Antibody mutations at the core-binding domain of XerS

How does an antibody fit a surface that mixes oily, polar and charged groups? This site on the core-binding domain of the tyrosine recombinase XerS, from Lactococcus lactis subsp. cremoris, sets leucines among amides, hydroxyls, lysines and arginines. Covering it displaces water, which is generally favorable for nonpolar groups but costly for polar ones left without a partner.

Target sequence: VMPPYVLEYYQSKLTIPYSLNTLYEYLKEYERFFSWLVDSGVADVDKITDVSLSVLENLTKRDLESFILYLRERPRLNTHSTRYGVSQTTINRTLSALSSLYKYLT

Starting antibody Fv: VH: QITLKESGPTLVKPTQTLTLTCTVSGFDVADSFINWIRQPPGKALEWLGVIYVFGLTDYNAAFMSRLTITKDNSKNQVVLTMNNMDPVDTATYYCARDSEDNEPGYFAYWGQGTLVTVSS VL: DIQMTQSPSSLSASVGDRVTITCKASQDIEDDLAWYQQKPGKAPKLLIYDASTRATGVPDRFSGSGYGTDFTFTISSLQPEDIATYFCQQYDAGPATFGQGTKLEIK

Folding the sequences together gives this model.
């Protein structure tokens, strides 16, 4: 369901004693991020599995700022709350997940 | 052992620019979120801003017009710049880091703090 | 901004007493709440996160509870070294915001 290099990253983390809850939460964040890359047109492909490494390599600070703004304005997934956008904890987790992935890929 | 330490001037005149440096050890600043938080004497803590990864920042709206946070990964340092200081900005200034993994937004590691007095 | 209203603003208690401090958020913050201890002239020390989870090395006498808007911090048996100011912090939404603190003294 993810690009091959994300699956490779995931498999590399399984071979060391690592928090499985952390890794699972990171996969949720990657799915949201790659979905945004496709839906926003930053990645010019139809499916998240087709997002190439070059798309990640060429992302700008402005692209990442746009993604964070998207997260802040997105309705919460499974709540009846009048509050929308993801929590600050989720913003932080998303950025940590992206940092971990980029560190692996470089 | 994770440590953070604030350094910079302790006395600043009104209208001057404050520059504070947070030097960290025991972790790589490039992989971390570093927050600046201040505490006016006898008052509640105020969160000023954070520098994330990828050069991304977020600032408290009350201060954003005069606040800049930057990183120097090679020196393992984060720099706070705050323009147009006023006597109400007198406070102890802290840099702080979240805990580990997930970076959930509470602060497990704090510097010792530095008191900055703004007076003519 | 989410406002954190903390009570009481100060209290005195004897060694061995049970101490309770409350914190109320101006909106639902789920369990995104931390409690800190701050001694004079020192940086805050994290005691509790996620409303009820003790940070590493924090003695069992410190506990927290709550969800949503109403939160409680308890010291089950006050010790002399617990003289400090205690405050809460929400991290559900930016900017992070803090309670004004409760100054705890031993009589």
């Amino acid at each position: 369901v993810m690009p091959p290099y994300v699956l490779e990253y995931y498999q590399s983390k399984l071979t060391i004693p690592y928090s499985l809850n952390t890794l699972y939460e990171y996969l949720k964040e990657y799915e949201r991020f790659f979905s945004w890359l496709v839906d926003s047109g930053v990645a010019d492909v139809d499916k998240i599995t087709d997002v190439s490494l070059s798309v990640l390599e060429n992302l700008t600070k402005r692209d990442l700022e746009s993604f964070i703004l998207y997260l802040r304005e997105r309705p919460r997934l499974n709540t009846h709350s009048t509050r929308y956008g993801v929590s600050q904890t989720t913003i932080n987790r998303t950025l940590s997940a992206l940092s971990s992935l980029y560190k692996y890929l470089t | 052992q994770i440590t953070l330490k604030e350094s910079g001037p302790t006395l600043v005149k009104p209208t001057q620019t404050l520059t504070l440096t947070c030097t960290v050890s025991g972790f790589d600043v490039a992989d971390s979120f570093i927050n600046w938080i201040r505490q006016p004497p006898g008052k509640a803590l105020e969160w000023l801003g954070v520098i994330y990864v990828f050069g991304l920042t977020d600032y408290n709206a009350a201060f954003m017009s005069r606040l800049t946070i930057t990183k120097d990964n090679s020196k393992n340092q984060v720099v706070l710049t705050m323009n147009n200081m006023d006597p109400v900005d007198t406070a102890t200034y802290y840099c702080a880091r979240d805990s580990e993994d997930n970076e959930p937004g509470y602060f497990a590691y704090w510097g010792q703090g530095t008191l900055v007095t703004v007076s003519s | 901004d989410i406002q954190m209203t903390q009570s009481p603003s100060s209290l005195s208690a004897s060694v061995g007493d049970r101490v309770t401090i409350t914190c109320k958020a101006s909106q639902d913050i789920e369990d995104d709440l931390a409690w800190y201890q701050q001694k004079p002239g020192k940086a805050p020390k994290l005691l509790i996160y996620d409303a009820s989870t003790r940070a590493t090395g924090v003695p069992d006498r410190f506990s927290g509870s709550g969800y949503g808007t109403d939160f409680t911090f308890t010291i089950s048996s006050l010790q002399p070294e617990d003289i400090a100011t205690y405050f809460c912090q929400q991290y559900d939404a930016g900017p992070a915001t803090f309670g004004q603190g409760t100054k705890l003294e031993i009589k």

All structures and binding changes described here are computed, and none has been tested by experiment. HC and LC mark the antibody's heavy and light chains, residues without a prefix belong to the target, and numbering is sequential along each chain.

At the start, HC F33, HC Y52, HC V53, HC F54 and HC L56 cover the helical surface around L64 and L95. HC D31 forms a salt bridge with K103, HC D58 with R72, and LC D92 with R76 and R83. Each mutant is made from, and compared with, the best design so far.

What happens with HC L56K and HC D58W, both in CDR-H2?

Result: Computed binding goes down sharply. HC L56 originally rests against L64 and E65 while HC D58 pairs with R72. The mutant cannot be placed reliably, so its contacts are unknown, but adding positive charge and replacing an acid with a bulky ring plausibly suits this basic site poorly.

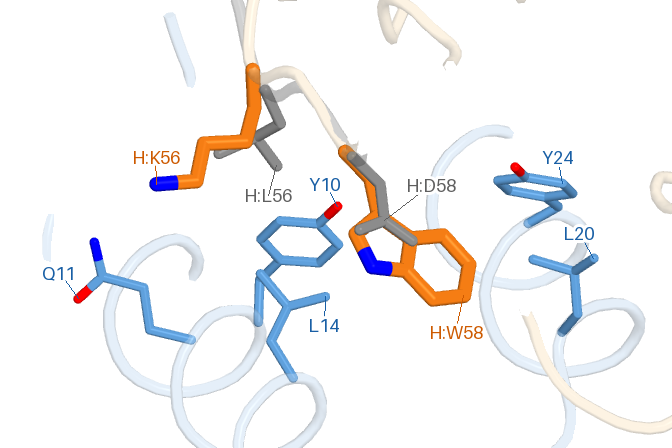
HC L56K and HC D58W, with the old binder overlaid on the new pose, showing old side chains in gray, new ones in orange, and target Y10, Q11, L14, L20 and Y24 in blue. In every panel, a dashed line is a polar contact in that particular model; the text goes by what most predictions agree on, which may be fewer bonds.

How do HC V53Q in CDR-H2 and HC E103G in CDR-H3 fare?

Result: Computed binding goes down. Glutamine keeps valine's contact with S99 but loses L95, while glycine preserves the backbone hydrogen bond to N92. The lost nonpolar contact may outweigh a new salt bridge from LC D32 to R83.

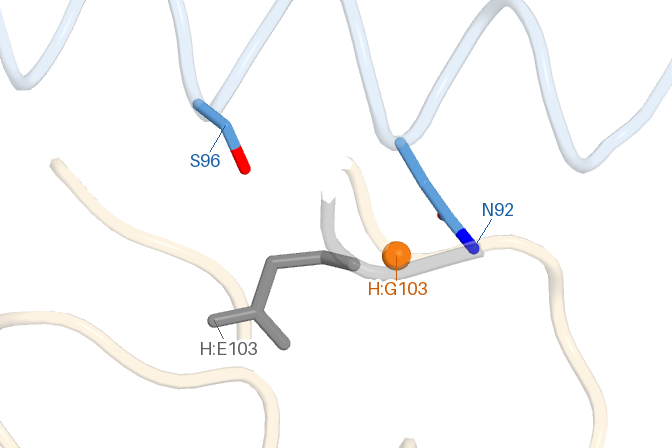
HC E103G beside target N92 and S96.

What follows from HC F54M in CDR-H2 with LC D92E in CDR-L3?

Result: This pair lowers computed binding. Methionine still meets L64, L98, S99 and Y102, glutamate retains the bonds to R76, R83 and Q88, and HC E103 gains a salt bridge to R93. The contacts do not explain the decline.

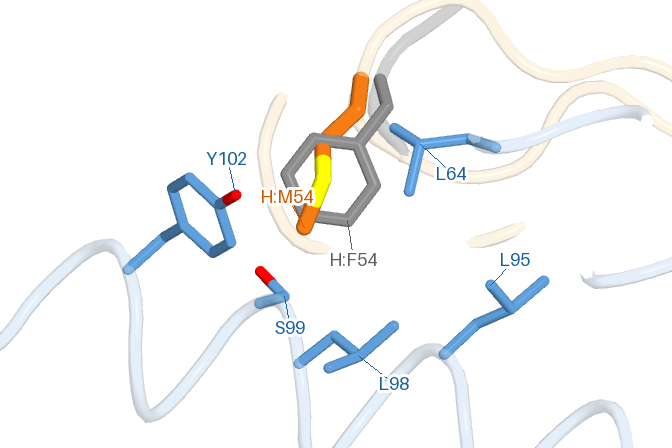
HC F54M among target L64, L95, L98, S99 and Y102.

What if HC D31Q and HC F33T in CDR-H1 join LC D32S in CDR-L1?

Result: Computed binding drops steeply, and the modeled pose is too uncertain to interpret. The mutations remove the charge that pairs with K103 and the ring that covers N92 and L95. These seem likelier causes than the change at LC D32, which only grazes T89 beforehand.

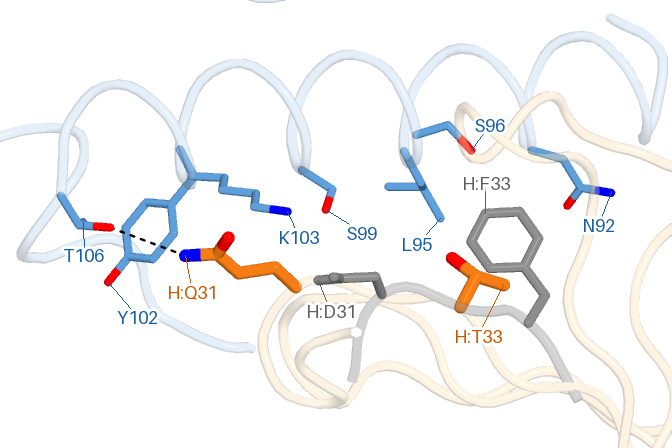
HC D31Q and HC F33T with target N92, L95, S99 and K103.

How does HC E103G do alongside LC G94L in CDR-L3?

Result: Computed binding goes up, making this the best design so far. Leucine lies against Q88, which the original glycine hardly reaches. HC G103 keeps the bond to N92, since a backbone bond needs no side chain, and HC L56 gains contact with K61. Filling space beside Q88 probably helps, though neither mutation is tested alone.

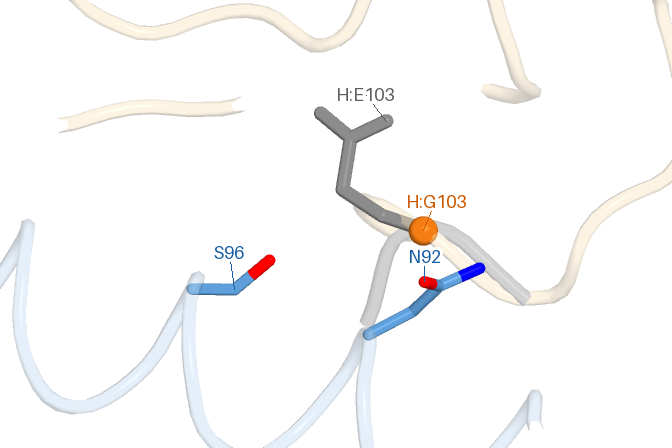
HC E103G with target N92 and S96.

What comes of combining HC F33Q, the reversion HC G103E and LC D92E?

Result: Computed binding goes far down. Glutamine touches N92 but gives up L95, and HC E103 loses the backbone bond to N92. LC E92 pairs with R76 in place of R83. Elsewhere, HC F54 loses Y102 and HC G55 its bond to K61, suggesting a widely disturbed fit.

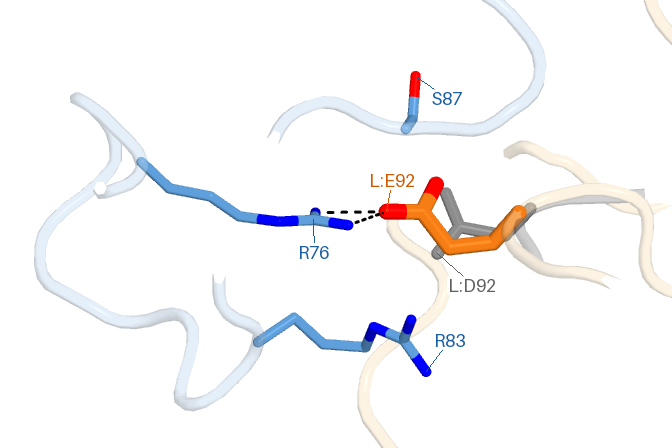
LC D92E near target R76, R83 and S87.

What is the effect of HC D31Q together with LC D92Y?

Result: Computed binding falls. Glutamine trades the K103 salt bridge for a hydrogen bond to S99. Tyrosine keeps the backbone bond to Q88 and hydrogen-bonds to R76 and R83, but cannot form aspartate's salt bridge. Neutral groups appear to be weaker partners for these basic patches.

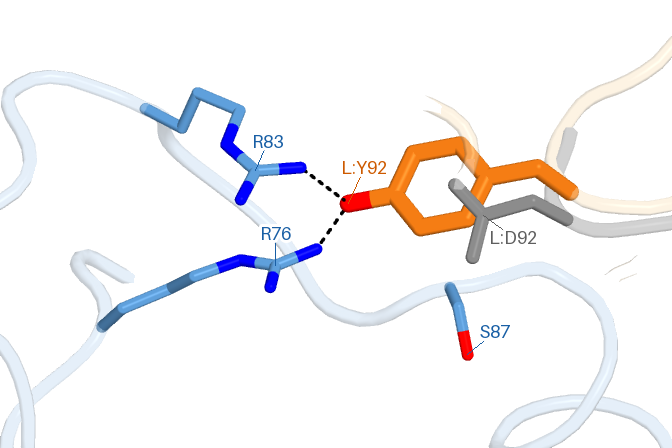
LC D92Y near target R76, R83 and S87.

How does a mutant carrying HC D31V and HC F33N compare?

Result: Its computed binding goes down. Valine forfeits the K103 salt bridge and merely brushes S99, while asparagine leaves L95 and scarcely reaches N92. CDR-H1 seems to lose both electrostatic attraction and close packing.

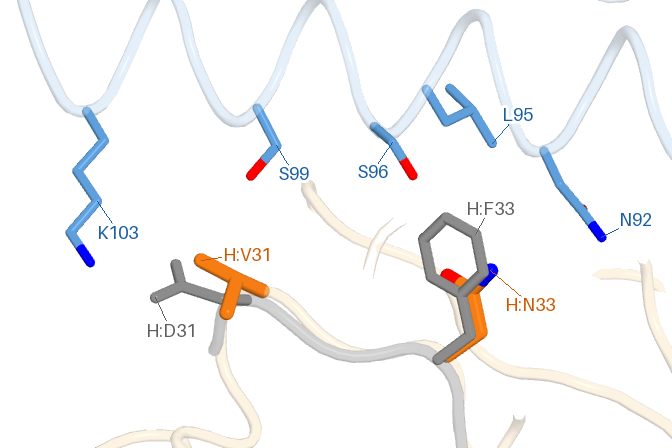
HC F33N and HC D31V with target N92, L95, S96, S99 and K103.

What about HC G55D in CDR-H2 and LC E30D in CDR-L1?

Result: Computed binding edges up, and both mutations are kept. HC D55 preserves the backbone bond to K61, while the shorter LC D30 loses glutamate's salt bridge and packing with R83. An acid near K61 may be favorable, but no new contact accounts for the gain.

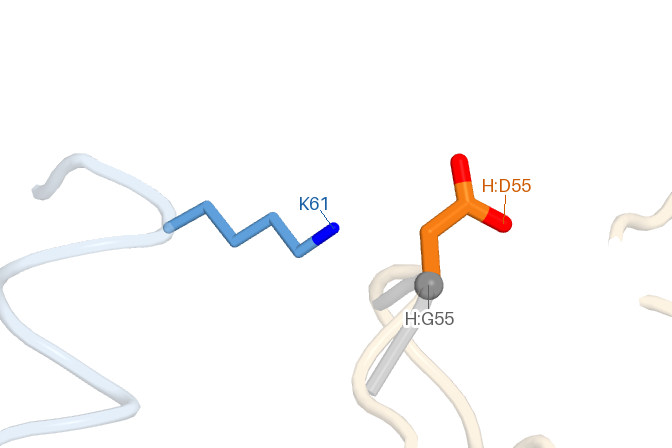
HC G55D beside target K61.

What happens when HC D31V and HC F33N come with HC V53I?

Result: Computed binding goes down heavily, and the antibody shifts on the target. HC V31 touches Y102 and K103 without a salt bridge, HC N33 exchanges packing at N92 and L95 for hydrogen bonds to S96 and S99, and HC I53 moves from L95 and S99 to Y102. HC F54 also loses L98 and S99, so the hydrophobic center appears poorly seated.

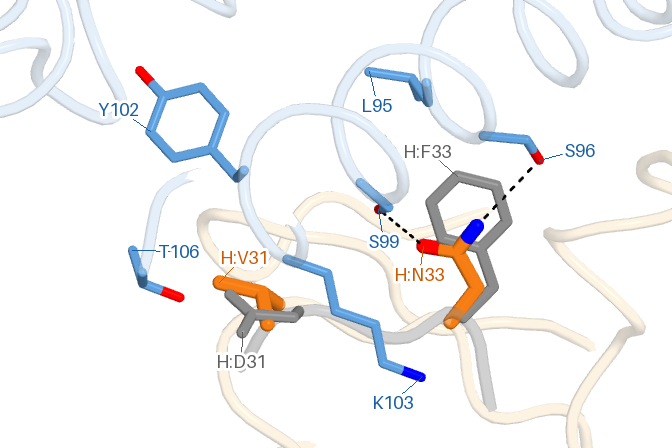
HC F33N and HC D31V, with the old binder overlaid on the new pose, near target S96, S99, Y102 and K103.

How do HC D98Q and HC D101I, both in CDR-H3, affect the design?

Result: Computed binding holds about level, and neither is adopted. Glutamine loses aspartate's hydrogen bond to N92, as does the HC P104 backbone, while isoleucine reaches T22 from a previously unengaged position. Gain and loss may cancel.

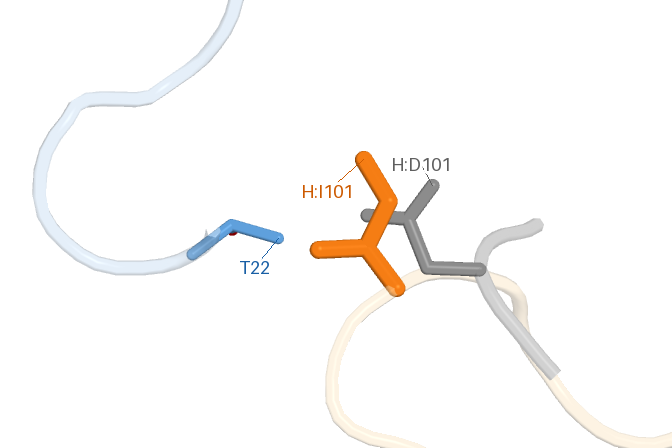
HC D101I beside target T22.

What does HC D58Q do when paired with LC D28N in CDR-L1?

Result: Computed binding goes down by a wide margin. The R72 salt bridge becomes a hydrogen bond, and HC F54 loses S99. LC N28 lies against R83, which aspartate only skims. Both mutations remove negative charge near arginines, with the lost R72 pairing the likelier cost.

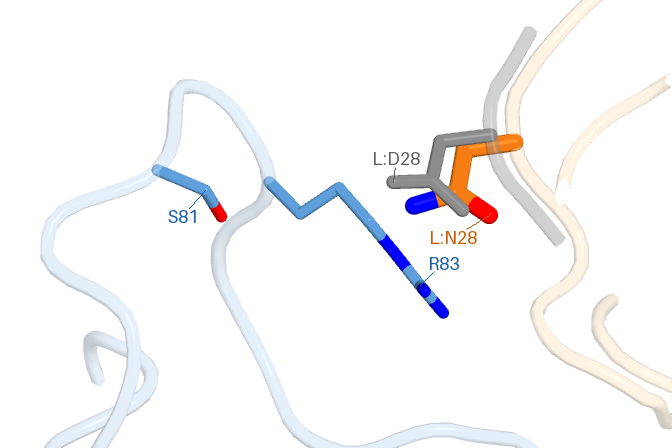
LC D28N near target S81 and R83.

Where do HC F54I and HC D98T take the design?

Result: They bring computed binding down. Isoleucine touches L95 instead of spanning L64, L98, S99 and Y102, and threonine drops the hydrogen bond to N92. HC F33 and HC V53 also lose L95. A short, branched side chain probably cannot fill the ring's place.

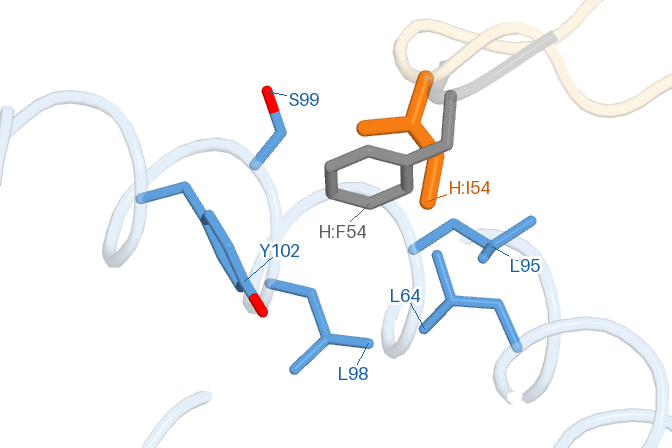
HC F54I among target L64, L95, L98, S99 and Y102.

What changes with HC F54W plus LC Q27I in CDR-L1?

Result: Computed binding is essentially unchanged, so the best design so far stands. Tryptophan covers the same residues as phenylalanine, and isoleucine gives up only a glancing contact with R83. The site seems to tolerate a larger ring, although neighboring CDR-H2 packing thins while CDR-H3 gains hydrogen bonds to T22 and Y26.

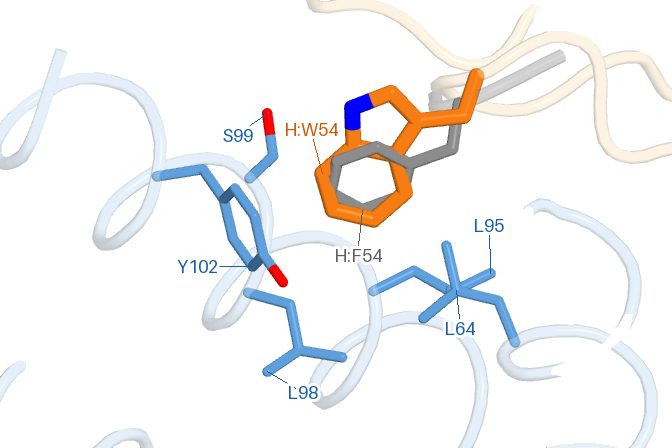
HC F54W among target L64, L95, L98, S99 and Y102.

And if HC F54W is paired with HC D55W?

Result: Computed binding plunges. HC W54 retains the ring's contacts, but HC W55 leans on K61 and L64 without the backbone bond to K61, and HC L56 loses both residues. Since HC F54W is tolerated in the previous mutant, bulk or lost charge at HC 55 is the probable cause.

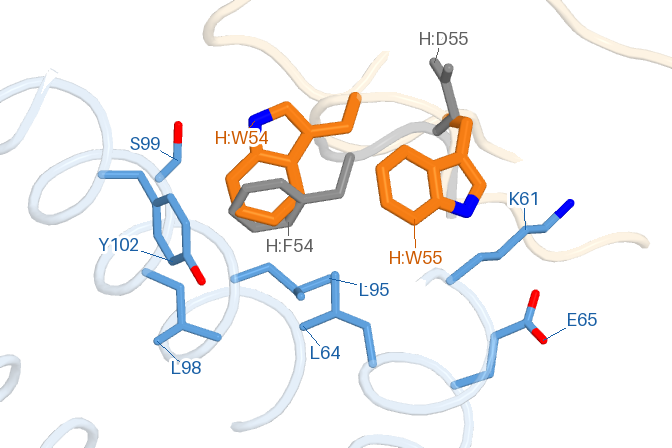
HC F54W and HC D55W with target K61, L64, E65, L98 and Y102.

How do HC E100D in CDR-H3 and LC D32N perform?

Result: Computed binding stays about where it is, and the pair is not retained. Neither acid at HC 100 engages the target consistently, and asparagine preserves aspartate's hydrogen bond to T89, which apparently needs no charge.

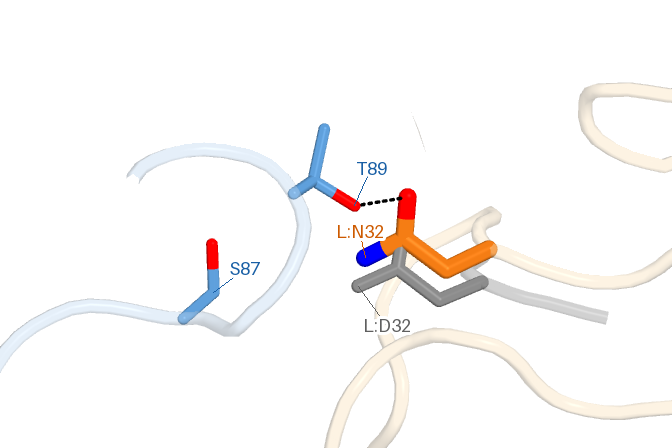
LC D32N near target S87 and T89.

What follows from HC G105A in CDR-H3 and LC A93I in CDR-L3?

Result: Computed binding goes up slightly, and both carry forward. Where glycine only brushes N92, HC A105 sits against Q88. LC I93 remains peripheral, exchanging faint contacts with R83 and Q88 for one with R76. The added packing may offset the loss of the HC P104 backbone bond to N92.

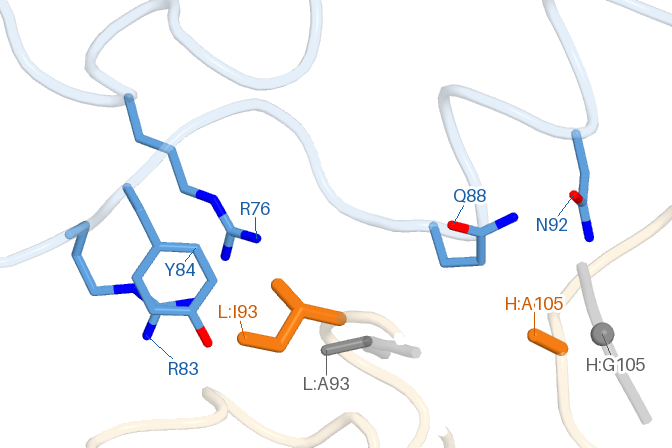
HC G105A and LC A93I with target R76, R83, Y84, Q88 and N92.

What happens when HC F33H joins HC N102V and HC P104G in CDR-H3?

Result: A small rise in computed binding makes this the best design so far. Histidine keeps a ring against N92 and L95 while adding hydrogen bonds to S96 and the N92 backbone. HC V102 bonds through its backbone to R93, which asparagine hardly touches. Glycine gives up proline's packing against T89, but HC A105 gains a backbone bond there, while HC G103 loses its bond to N92. Both the polar ring and the rearranged loop may contribute.

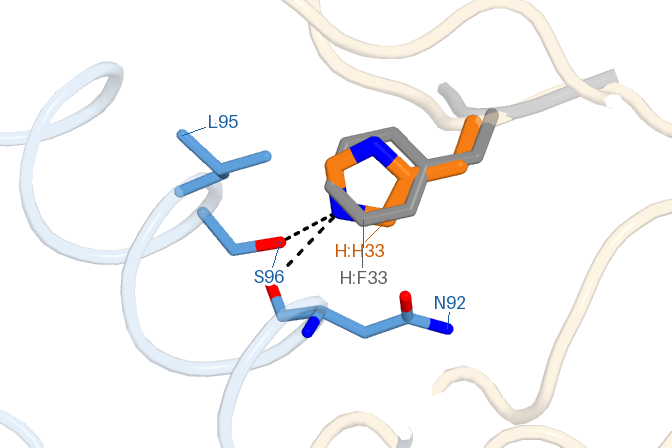
HC F33H beside target N92, L95 and S96.

How does the reversion HC H33F fare with HC D58E and HC V102D?

Result: Computed binding goes down. Phenylalanine covers N92, L95 and S96 but lacks histidine's hydrogen bonds. HC E58 still pairs with R72 and HC D102 keeps the backbone bond to R93, though HC A105 loses its bond to T89. The missing hydrogen bonds offer a plausible explanation, but no mutation is isolated.

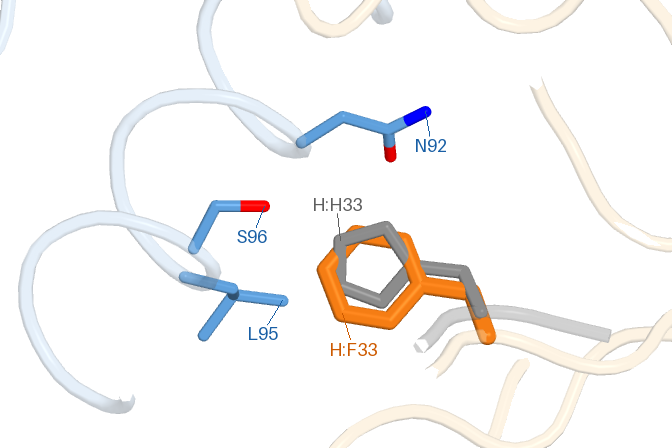
HC H33F beside target N92, L95 and S96.

The best design overall, with computed binding far above the start, is: VH: QITLKESGPTLVKPTQTLTLTCTVSGFDVADSHINWIRQPPGKALEWLGVIYVFDLTDYNAAFMSRLTITKDNSKNQVVLTMNNMDPVDTATYYCARDSEDVGGAYFAYWGQGTLVTVSS VL: DIQMTQSPSSLSASVGDRVTITCKASQDIDDDLAWYQQKPGKAPKLLIYDASTRATGVPDRFSGSGYGTDFTFTISSLQPEDIATYFCQQYDILPATFGQGTKLEIK

It carries HC F33H, HC G55D, HC N102V, HC E103G, HC P104G, HC G105A, LC E30D, LC A93I and LC G94L, and its interface is predicted with confidence.

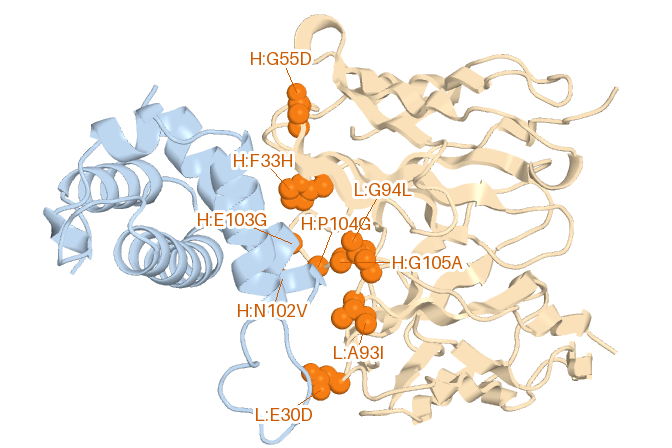
The whole final complex, with the target pale blue, the antibody pale orange, and side chains that differ from the start as orange spheres.

The predictions favor a hydrophobic center bordered by acids. At the center, an aromatic ring at HC 54 spans L64, L98, S99 and Y102, while HC Y52, HC V53 and HC L56 gather around L95. HC 33 suits a ring against N92 and L95, with histidine also offering hydrogen bonds. At the border, the favored design places aspartates at HC 31 for K103, HC 58 for R72, and LC 30 and LC 92 for R76 and R83. Leucine at LC 94 and alanine at HC 105 cover Q88, and backbone bonds reach K61, T89 and R93.

Judging from mutations made in combination, the models disfavor neutralizing HC 31, HC 58 or LC 92, and mutants that lengthen the latter two to glutamate also lose computed binding. They likewise argue against removing the ring at HC 33 or HC 54, replacing HC V53 with glutamine or isoleucine, and crowding K61 with a bulky side chain at HC 55.